Researcher: The target is a NUMOD4 domain-containing protein from Bacillota: MIEIWRNIKDYEGLYQVSNCGRVKRLSNNRQMKEKILRSVKHGRGYLKIGLHKNGSQKDYFIHRLVAQAFIINPINLPEVNHRDENKHNNNISNLEWCSSKYNANYGTRNERCHLYKDKNIILASY

The starting minibinder is: MSEDERLRREMVKALNEFSIHLVETGKEVKSRKQIFRDAEEYFEREGKTEAARVLREYRRRYLQ

The predicted pose of the binder on its target:
């Protein structure tokens, strides 16, 4: 699969994100060369990255940047799920827009929750 | 799961596949309405009639 780069919303001309889950800083013609940025692991296992604009930094989850740039979301679903449950795999083939309830109950999450045996923990209806 | 929730989930899966196709071919779609029509046509040409049916049914029910 050929790696394709697209602008990150609100950071056009500054940063791009790829269909393989990489983020790059674009060159500034005079002072900065283009550079693939390193991600940082968030406490819940997601990869995040800091983007600078107008003298400030905001942190973003890479899986959301990828999905926002590449995956059609015509009904504005709020969350992005990793299909293989590997939060470091941000390839577009592994990502899907979903509801908060779907994401919270995806895959093996319900099996892990059963270890705590609280009768109010699991709701099966979606 | 309601029939509407199942249809919505299948629609999302089909549009994900279509999104990957667009990326791989360097193509873009220009409007929300055209997205569904273009995706239906793609799946029909690929012989993926179930995905095309899902998108057509979703569009008919919710995007008139």

Modeller: All structures and binding effects here are a prediction model's presumably reasonable guesses, not measurements.

Researcher: What does Leu15→Gln/Lys27→Arg/Ile35→Leu do to the binder?

Modeller: It is predicted to impair binding, so the starting design remains the baseline. Leu15, in helix 1, rests against target Pro74, which the polar glutamine only grazes. That may be the cost, since position 35 in helix 2 still meets target Ile72, and loop position 27 still skims target Arg6.

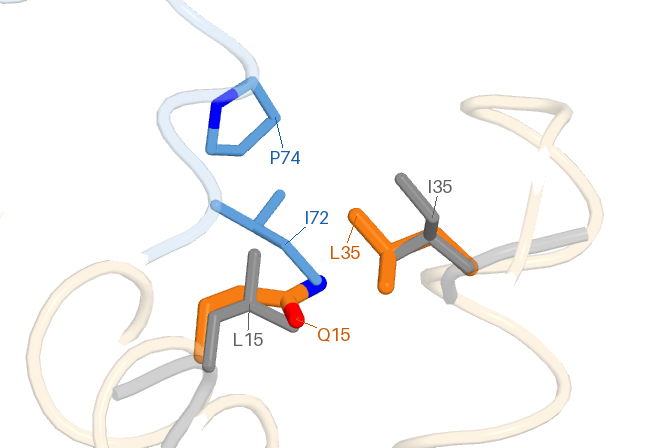
Ile35→Leu and Leu15→Gln beside target Ile72 and Pro74, with old side chains gray, new ones orange and target residues blue. These views use one predicted model apiece and draw its polar contacts as dashes; the description keeps to bonds found in a majority of the models.

Researcher: And Arg8→Ala/Val23→Phe/Lys27→Asn?

Modeller: Predicted affinity is far lower. In helix 1, Ala8 gives up target Ile75. Val23 sits among target Ile4, Asn19, Phe70 and Ile92, whereas phenylalanine leaves Ile92 and reaches Met1 and Arg6. The binder shifts, perhaps to accommodate the ring, and its Asn16 loses a hydrogen bond to the target's Leu95 backbone.

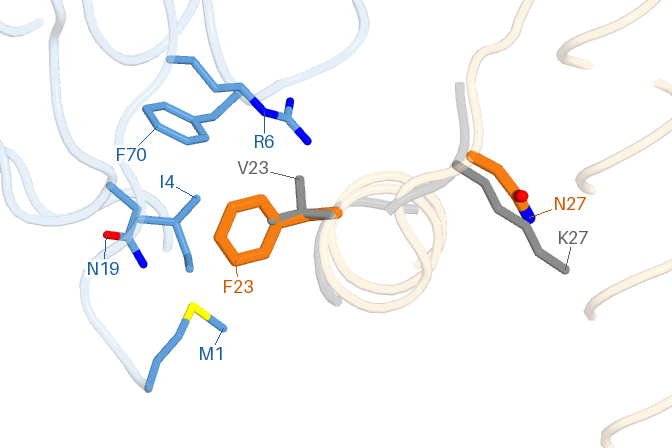
Val23→Phe and Lys27→Asn, with the binders overlaid, near target Met1, Ile4, Arg6, Asn19 and Phe70.

Researcher: What about Ile20→Val/Leu22→Lys/Glu28→Asp/Ile35→Leu?

Modeller: This mutant is predicted to be very damaging. It has no reliable placement on the target, so I cannot compare contacts. In the baseline, Ile20 lies against target Ile92 and Ser93, and Leu22 brushes target Ile72. A charge near that hydrophobic residue may be unwelcome.

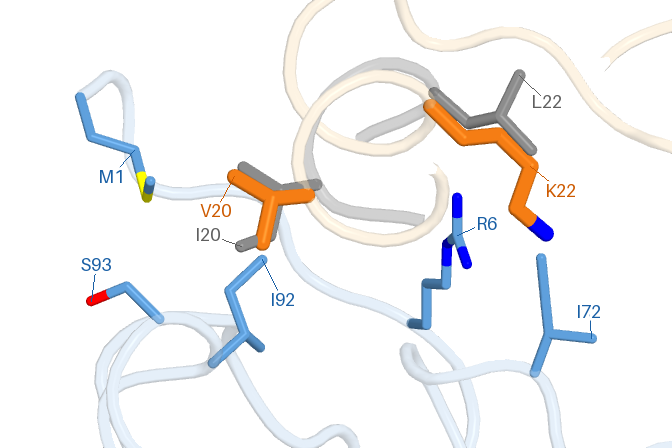
Ile20→Val and Leu22→Lys with target Ile72, Ile92 and Ser93.

Researcher: How does Glu5→Asp/Asn16→His/Phe18→Asp/Arg32→Leu fare?

Modeller: Predicted binding is greatly reduced, and the bound arrangement is uncertain. Three contacting residues are replaced together: Phe18 covers target Ile72, while Asn16 and Arg32 hydrogen-bond to the target backbone at Leu95 and Pro74, respectively. Aspartate seems a poor substitute for a hydrophobic ring, and leucine's side chain cannot hydrogen-bond.

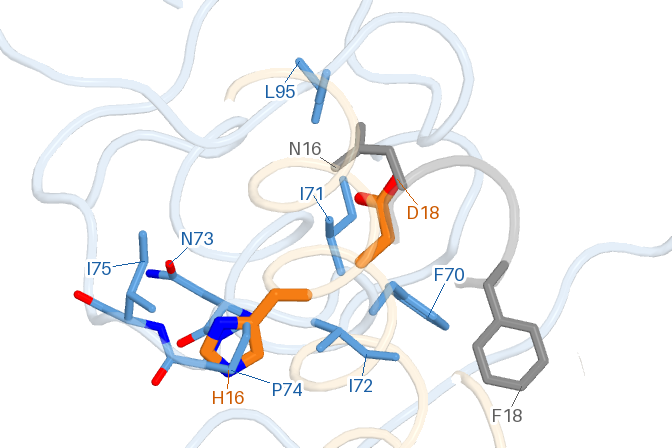
Asn16→His and Phe18→Asp, overlaid on the baseline, near target Ile71, Ile72, Pro74 and Leu95.

Researcher: And Lys13→Arg/Asn16→Ser/Glu41→Arg?

Modeller: It is predicted to improve binding and becomes the baseline. Lys13 in helix 1 has no steady partner, but arginine forms a salt bridge with target Glu96 and a hydrogen bond to target Tyr102. These plausibly outweigh its closeness to the positive target Arg83 and the backbone bond lost with the shorter Ser16. Position 41 stays off the interface, though no edit is tested alone.

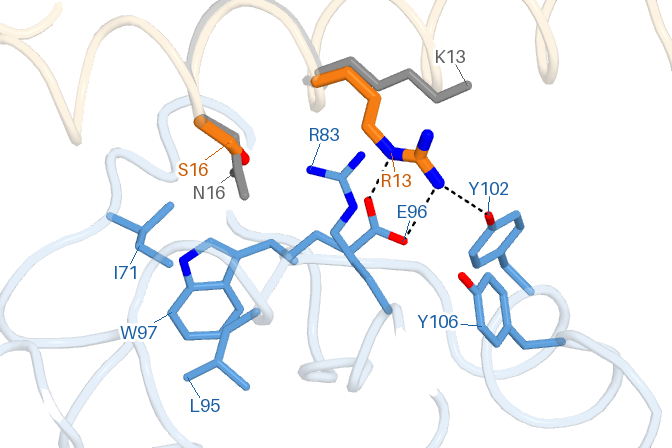
Lys13→Arg and Asn16→Ser with target Arg83, Leu95, Glu96 and Tyr102.

Researcher: What happens with Glu5→Pro/Ser19→Trp/Val29→Asp/Phe36→Trp?

Modeller: Predicted affinity is much lower. The small Ser19 in helix 1 fits against target Ile71 and hydrogen-bonds to the backbone of Ile72. Tryptophan touches both but loses the bond, and binder residues 18, 20 and 23 each shed a contact, suggesting crowding. A new salt bridge from Glu28 to target Arg6 does not rescue the mutant.

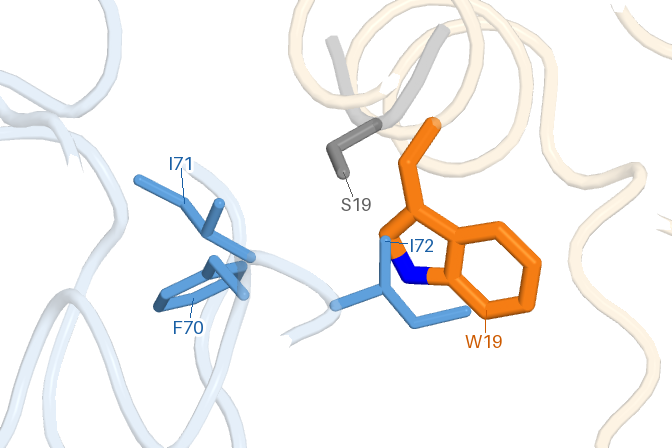
Ser19→Trp beside target Phe70, Ile71 and Ile72.

Researcher: And Arg8→Glu/Arg9→Ala/Ser16→Asp/Ile20→Pro?

Modeller: That is predicted to impair binding severely, with no dependable pose. Proline probably disrupts helix 1 where Ile20 meets target Ile92 and Ser93. The other edits remove arginines lying against target Ile75 and Tyr102 and add negative charge near target Glu96, so several causes are possible.

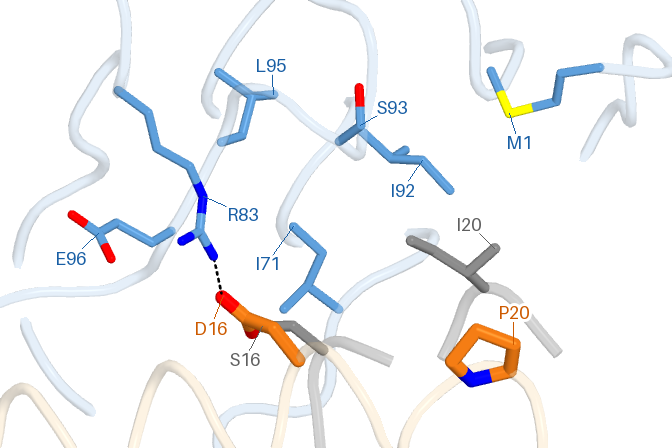
Ser16→Asp and Ile20→Pro with target Ile92, Ser93, Leu95 and Glu96.

Researcher: What about Arg9→Gln/Phe18→Leu/Val23→Leu/Glu24→Pro?

Modeller: Predicted binding is sharply reduced, although Gln9 gains hydrogen bonds to target Glu96 and the Trp97 backbone. Leu18 hardly reaches target Ile72, Leu23 loses target Ile92, and Pro24 loses target Met1. Poorer hydrophobic packing and a proline within helix 1 are both plausible reasons.

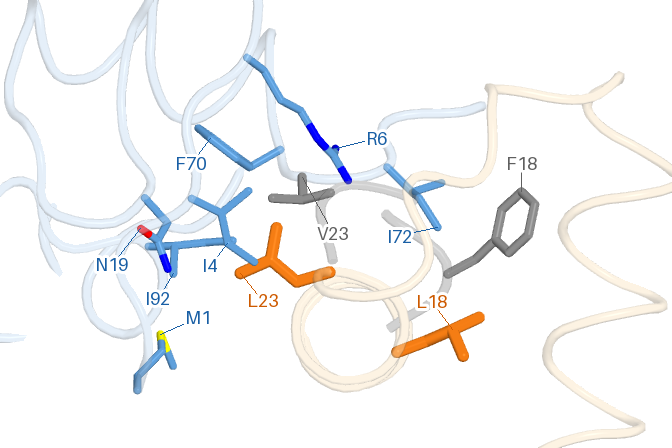
Val23→Leu and Phe18→Leu with target Ile4, Phe70, Ile72 and Ile92.

Researcher: What does Arg8→Leu do alone?

Modeller: It is predicted to be advantageous and is carried forward. Arginine lies against target Ile75, while leucine only brushes Ile75 and Leu77, so its own contacts hardly explain the gain. Elsewhere, Leu15, Ile20 and Ile35 pick up target Ile72, Met1 and Pro74, respectively. An uncharged residue beside this hydrophobic loop may let the binder settle better.

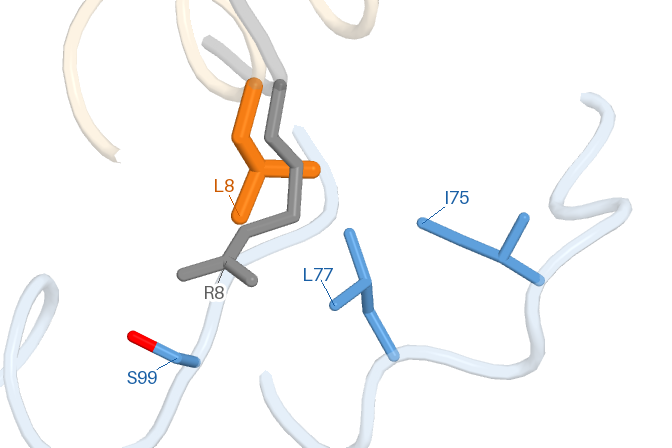
Arg8→Leu near target Ile75, Leu77 and Ser99.

Researcher: And Lys27→Arg alone?

Modeller: Predicted binding is essentially unchanged, and the baseline keeps lysine. This loop position goes from no steady contact to a glancing one with target Arg6, retaining its charge at the edge of the interface.

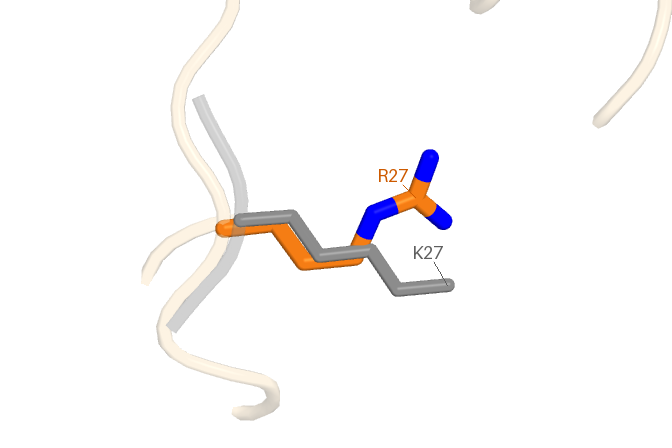
Lys27→Arg, with no target residue close enough to draw.

Researcher: How about Ala14→Tyr/Ile20→Val/Thr49→Glu?

Modeller: The combination is predicted to be very damaging. The shorter Val20 keeps target Ile92 but loses Met1 and Ser93, while binder Ile35 comes away from target Pro74. Positions 14 in helix 1 and 49 in helix 3 have no steady target contact before or after. They could act through the binder's fold, so the contacts cannot assign blame.

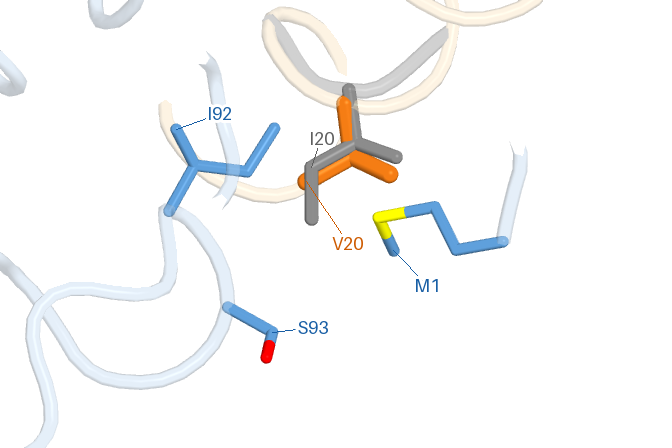
Ile20→Val beside target Met1, Ile92 and Ser93.

Researcher: And Glu5→Phe/Arg9→Phe/Leu15→Val/Ile35→Val?

Modeller: Predicted affinity is far lower. Phe5 forfeits a salt bridge with target Lys101, Val35 loses target Pro74, and the unedited Phe18 leaves target Ile72. Val15 keeps its partners and Phe9 adds target Tyr126, but extra aromatic contact apparently cannot make up for those losses.

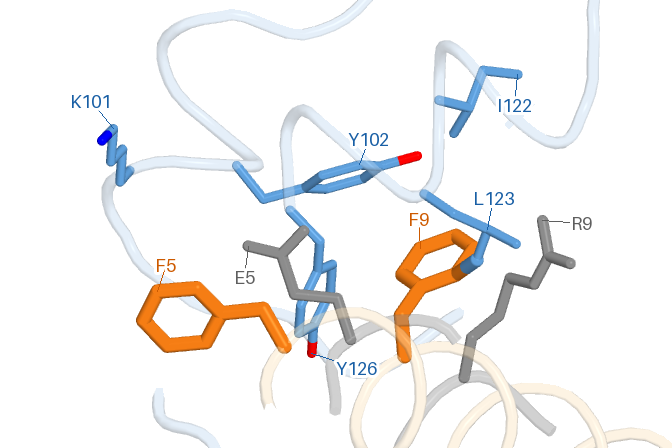
Glu5→Phe and Arg9→Phe with target Lys101, Tyr102 and Tyr126.

Researcher: What comes of Arg9→Gln/Leu15→Val/Ser19→Ala/Ile20→Lys?

Modeller: It is predicted to impair binding greatly. Ala19 lacks the hydroxyl that bonds to the target's Ile72 backbone, and both Val15 and Phe18 lose their packing against that residue. Gln9 and Lys20 gain hydrogen bonds to the target backbone elsewhere, which suggests that the hold on Ile72 matters more.

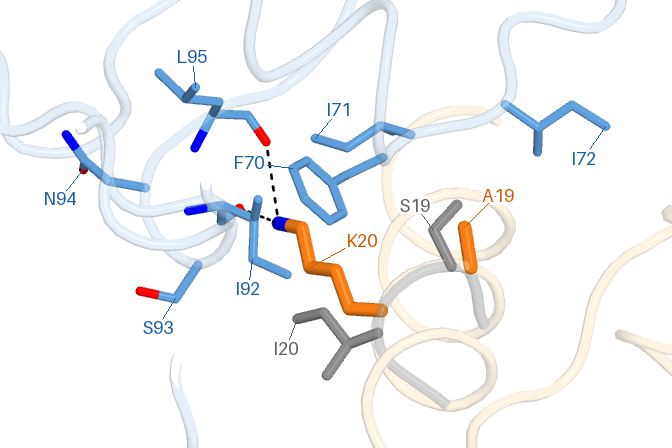
Ile20→Lys and Ser19→Ala with target Ile71, Ile72, Ile92 and Leu95.

Researcher: And Val12→Ser/Ile20→Val/Ser31→Gly/Glu40→Ile?

Modeller: Predicted affinity is higher, and this mutant becomes the baseline. Val12 in helix 1 only skims the target, whereas serine hydrogen-bonds to the backbone of target Trp97, a likely but unisolated contribution. Leu8 also settles against target Leu77, and Arg13 against target Glu96. Positions 31 and 40 stay off the interface. Val20 again keeps only target Ile92, so valine there is not always damaging.

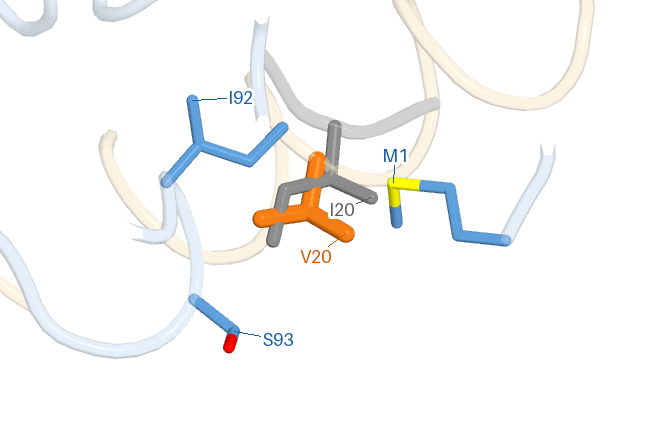
Ile20→Val with target Met1, Ile92 and Ser93.

Researcher: What about Phe18→Gly/Ser19→Lys/Leu63→Glu?

Modeller: Predicted binding is greatly reduced, and no trustworthy complex emerges. The edits remove both the ring and the hydroxyl that engage target Ile72, and glycine may also loosen helix 1. Leu63, in the binder's tail, has only a faint contact with target Ile75 to lose.

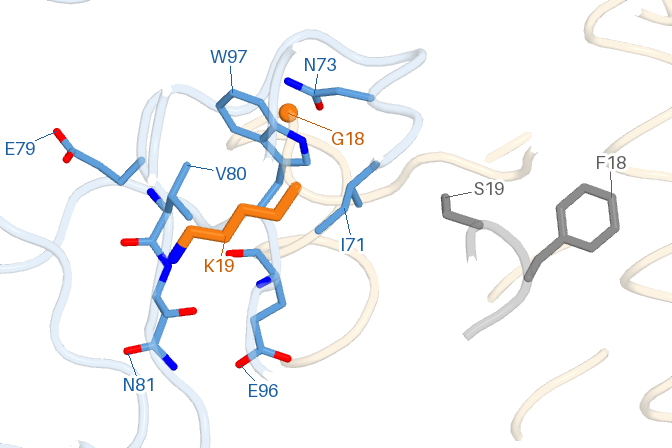
Ser19→Lys and Phe18→Gly, overlaid on the baseline, with target Ile71, Asn73, Glu96 and Trp97.

Researcher: And Glu5→Val/Leu8→His/Phe18→Val/Phe36→Tyr?

Modeller: This is predicted to be highly damaging. His8 loses target Leu77, and Val18 no longer reaches target Ile72. Tyr36 leans on target Pro74, but Ile35 withdraws from it. Losing the ring at 18 is again a plausible cause.

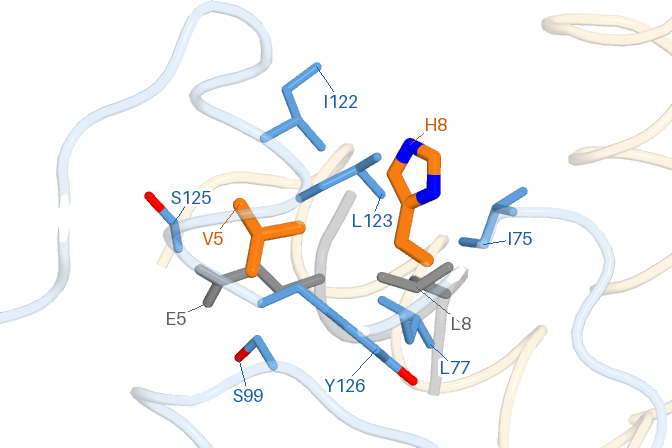
Leu8→His and Glu5→Val with target Ile75, Leu77 and Tyr126.

Researcher: Which design is best overall?

Modeller: The one carrying Arg8→Leu/Val12→Ser/Lys13→Arg/Asn16→Ser/Ile20→Val/Ser31→Gly/Glu40→Ile/Glu41→Arg. Its predicted binding is greatly improved over the start, and its interface is confidently modelled: MSEDERLLREMSRALSEFSVHLVETGKEVKGRKQIFRDAIRYFEREGKTEAARVLREYRRRYLQ

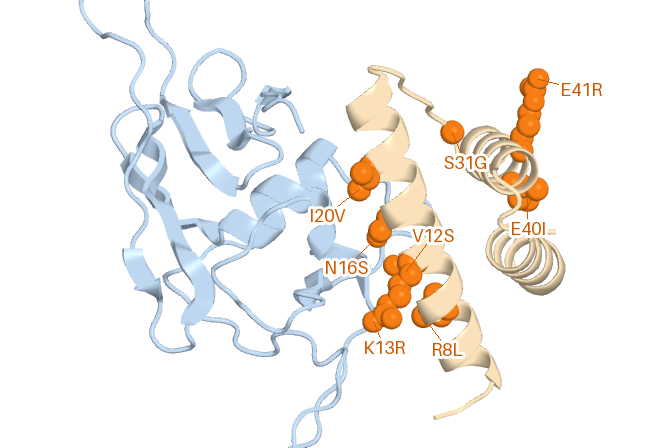
The final complex, with the target pale blue, the binder pale orange and side chains that differ from the start as orange spheres.

Researcher: What does this target want from a binder?

Modeller: The predictions favor hydrophobic cover for the target loop from Ile71 to Leu77. Binder Leu15, Phe18 and Ile35 gather around target Ile72 and Pro74, Met11 and Tyr58 meet target Ile75, and Leu8 meets target Leu77. Further along helix 1, modest branched side chains suit positions 20 and 23, against target Ile92 and Phe70.

They also favor well-placed polar groups: small serines at 12 and 19 bonding to the target backbone at Trp97 and Ile72, Arg32 bonding to it at Pro74, and Arg13 pairing with target Glu96.

They disfavor replacing Phe18 or Ser19, shrinking Leu15 or making it polar, enlarging Val23, and putting proline in helix 1. Those warnings are inferred from combined edits, but in these mutants new contacts elsewhere never make up for a weaker hold on target Ile72.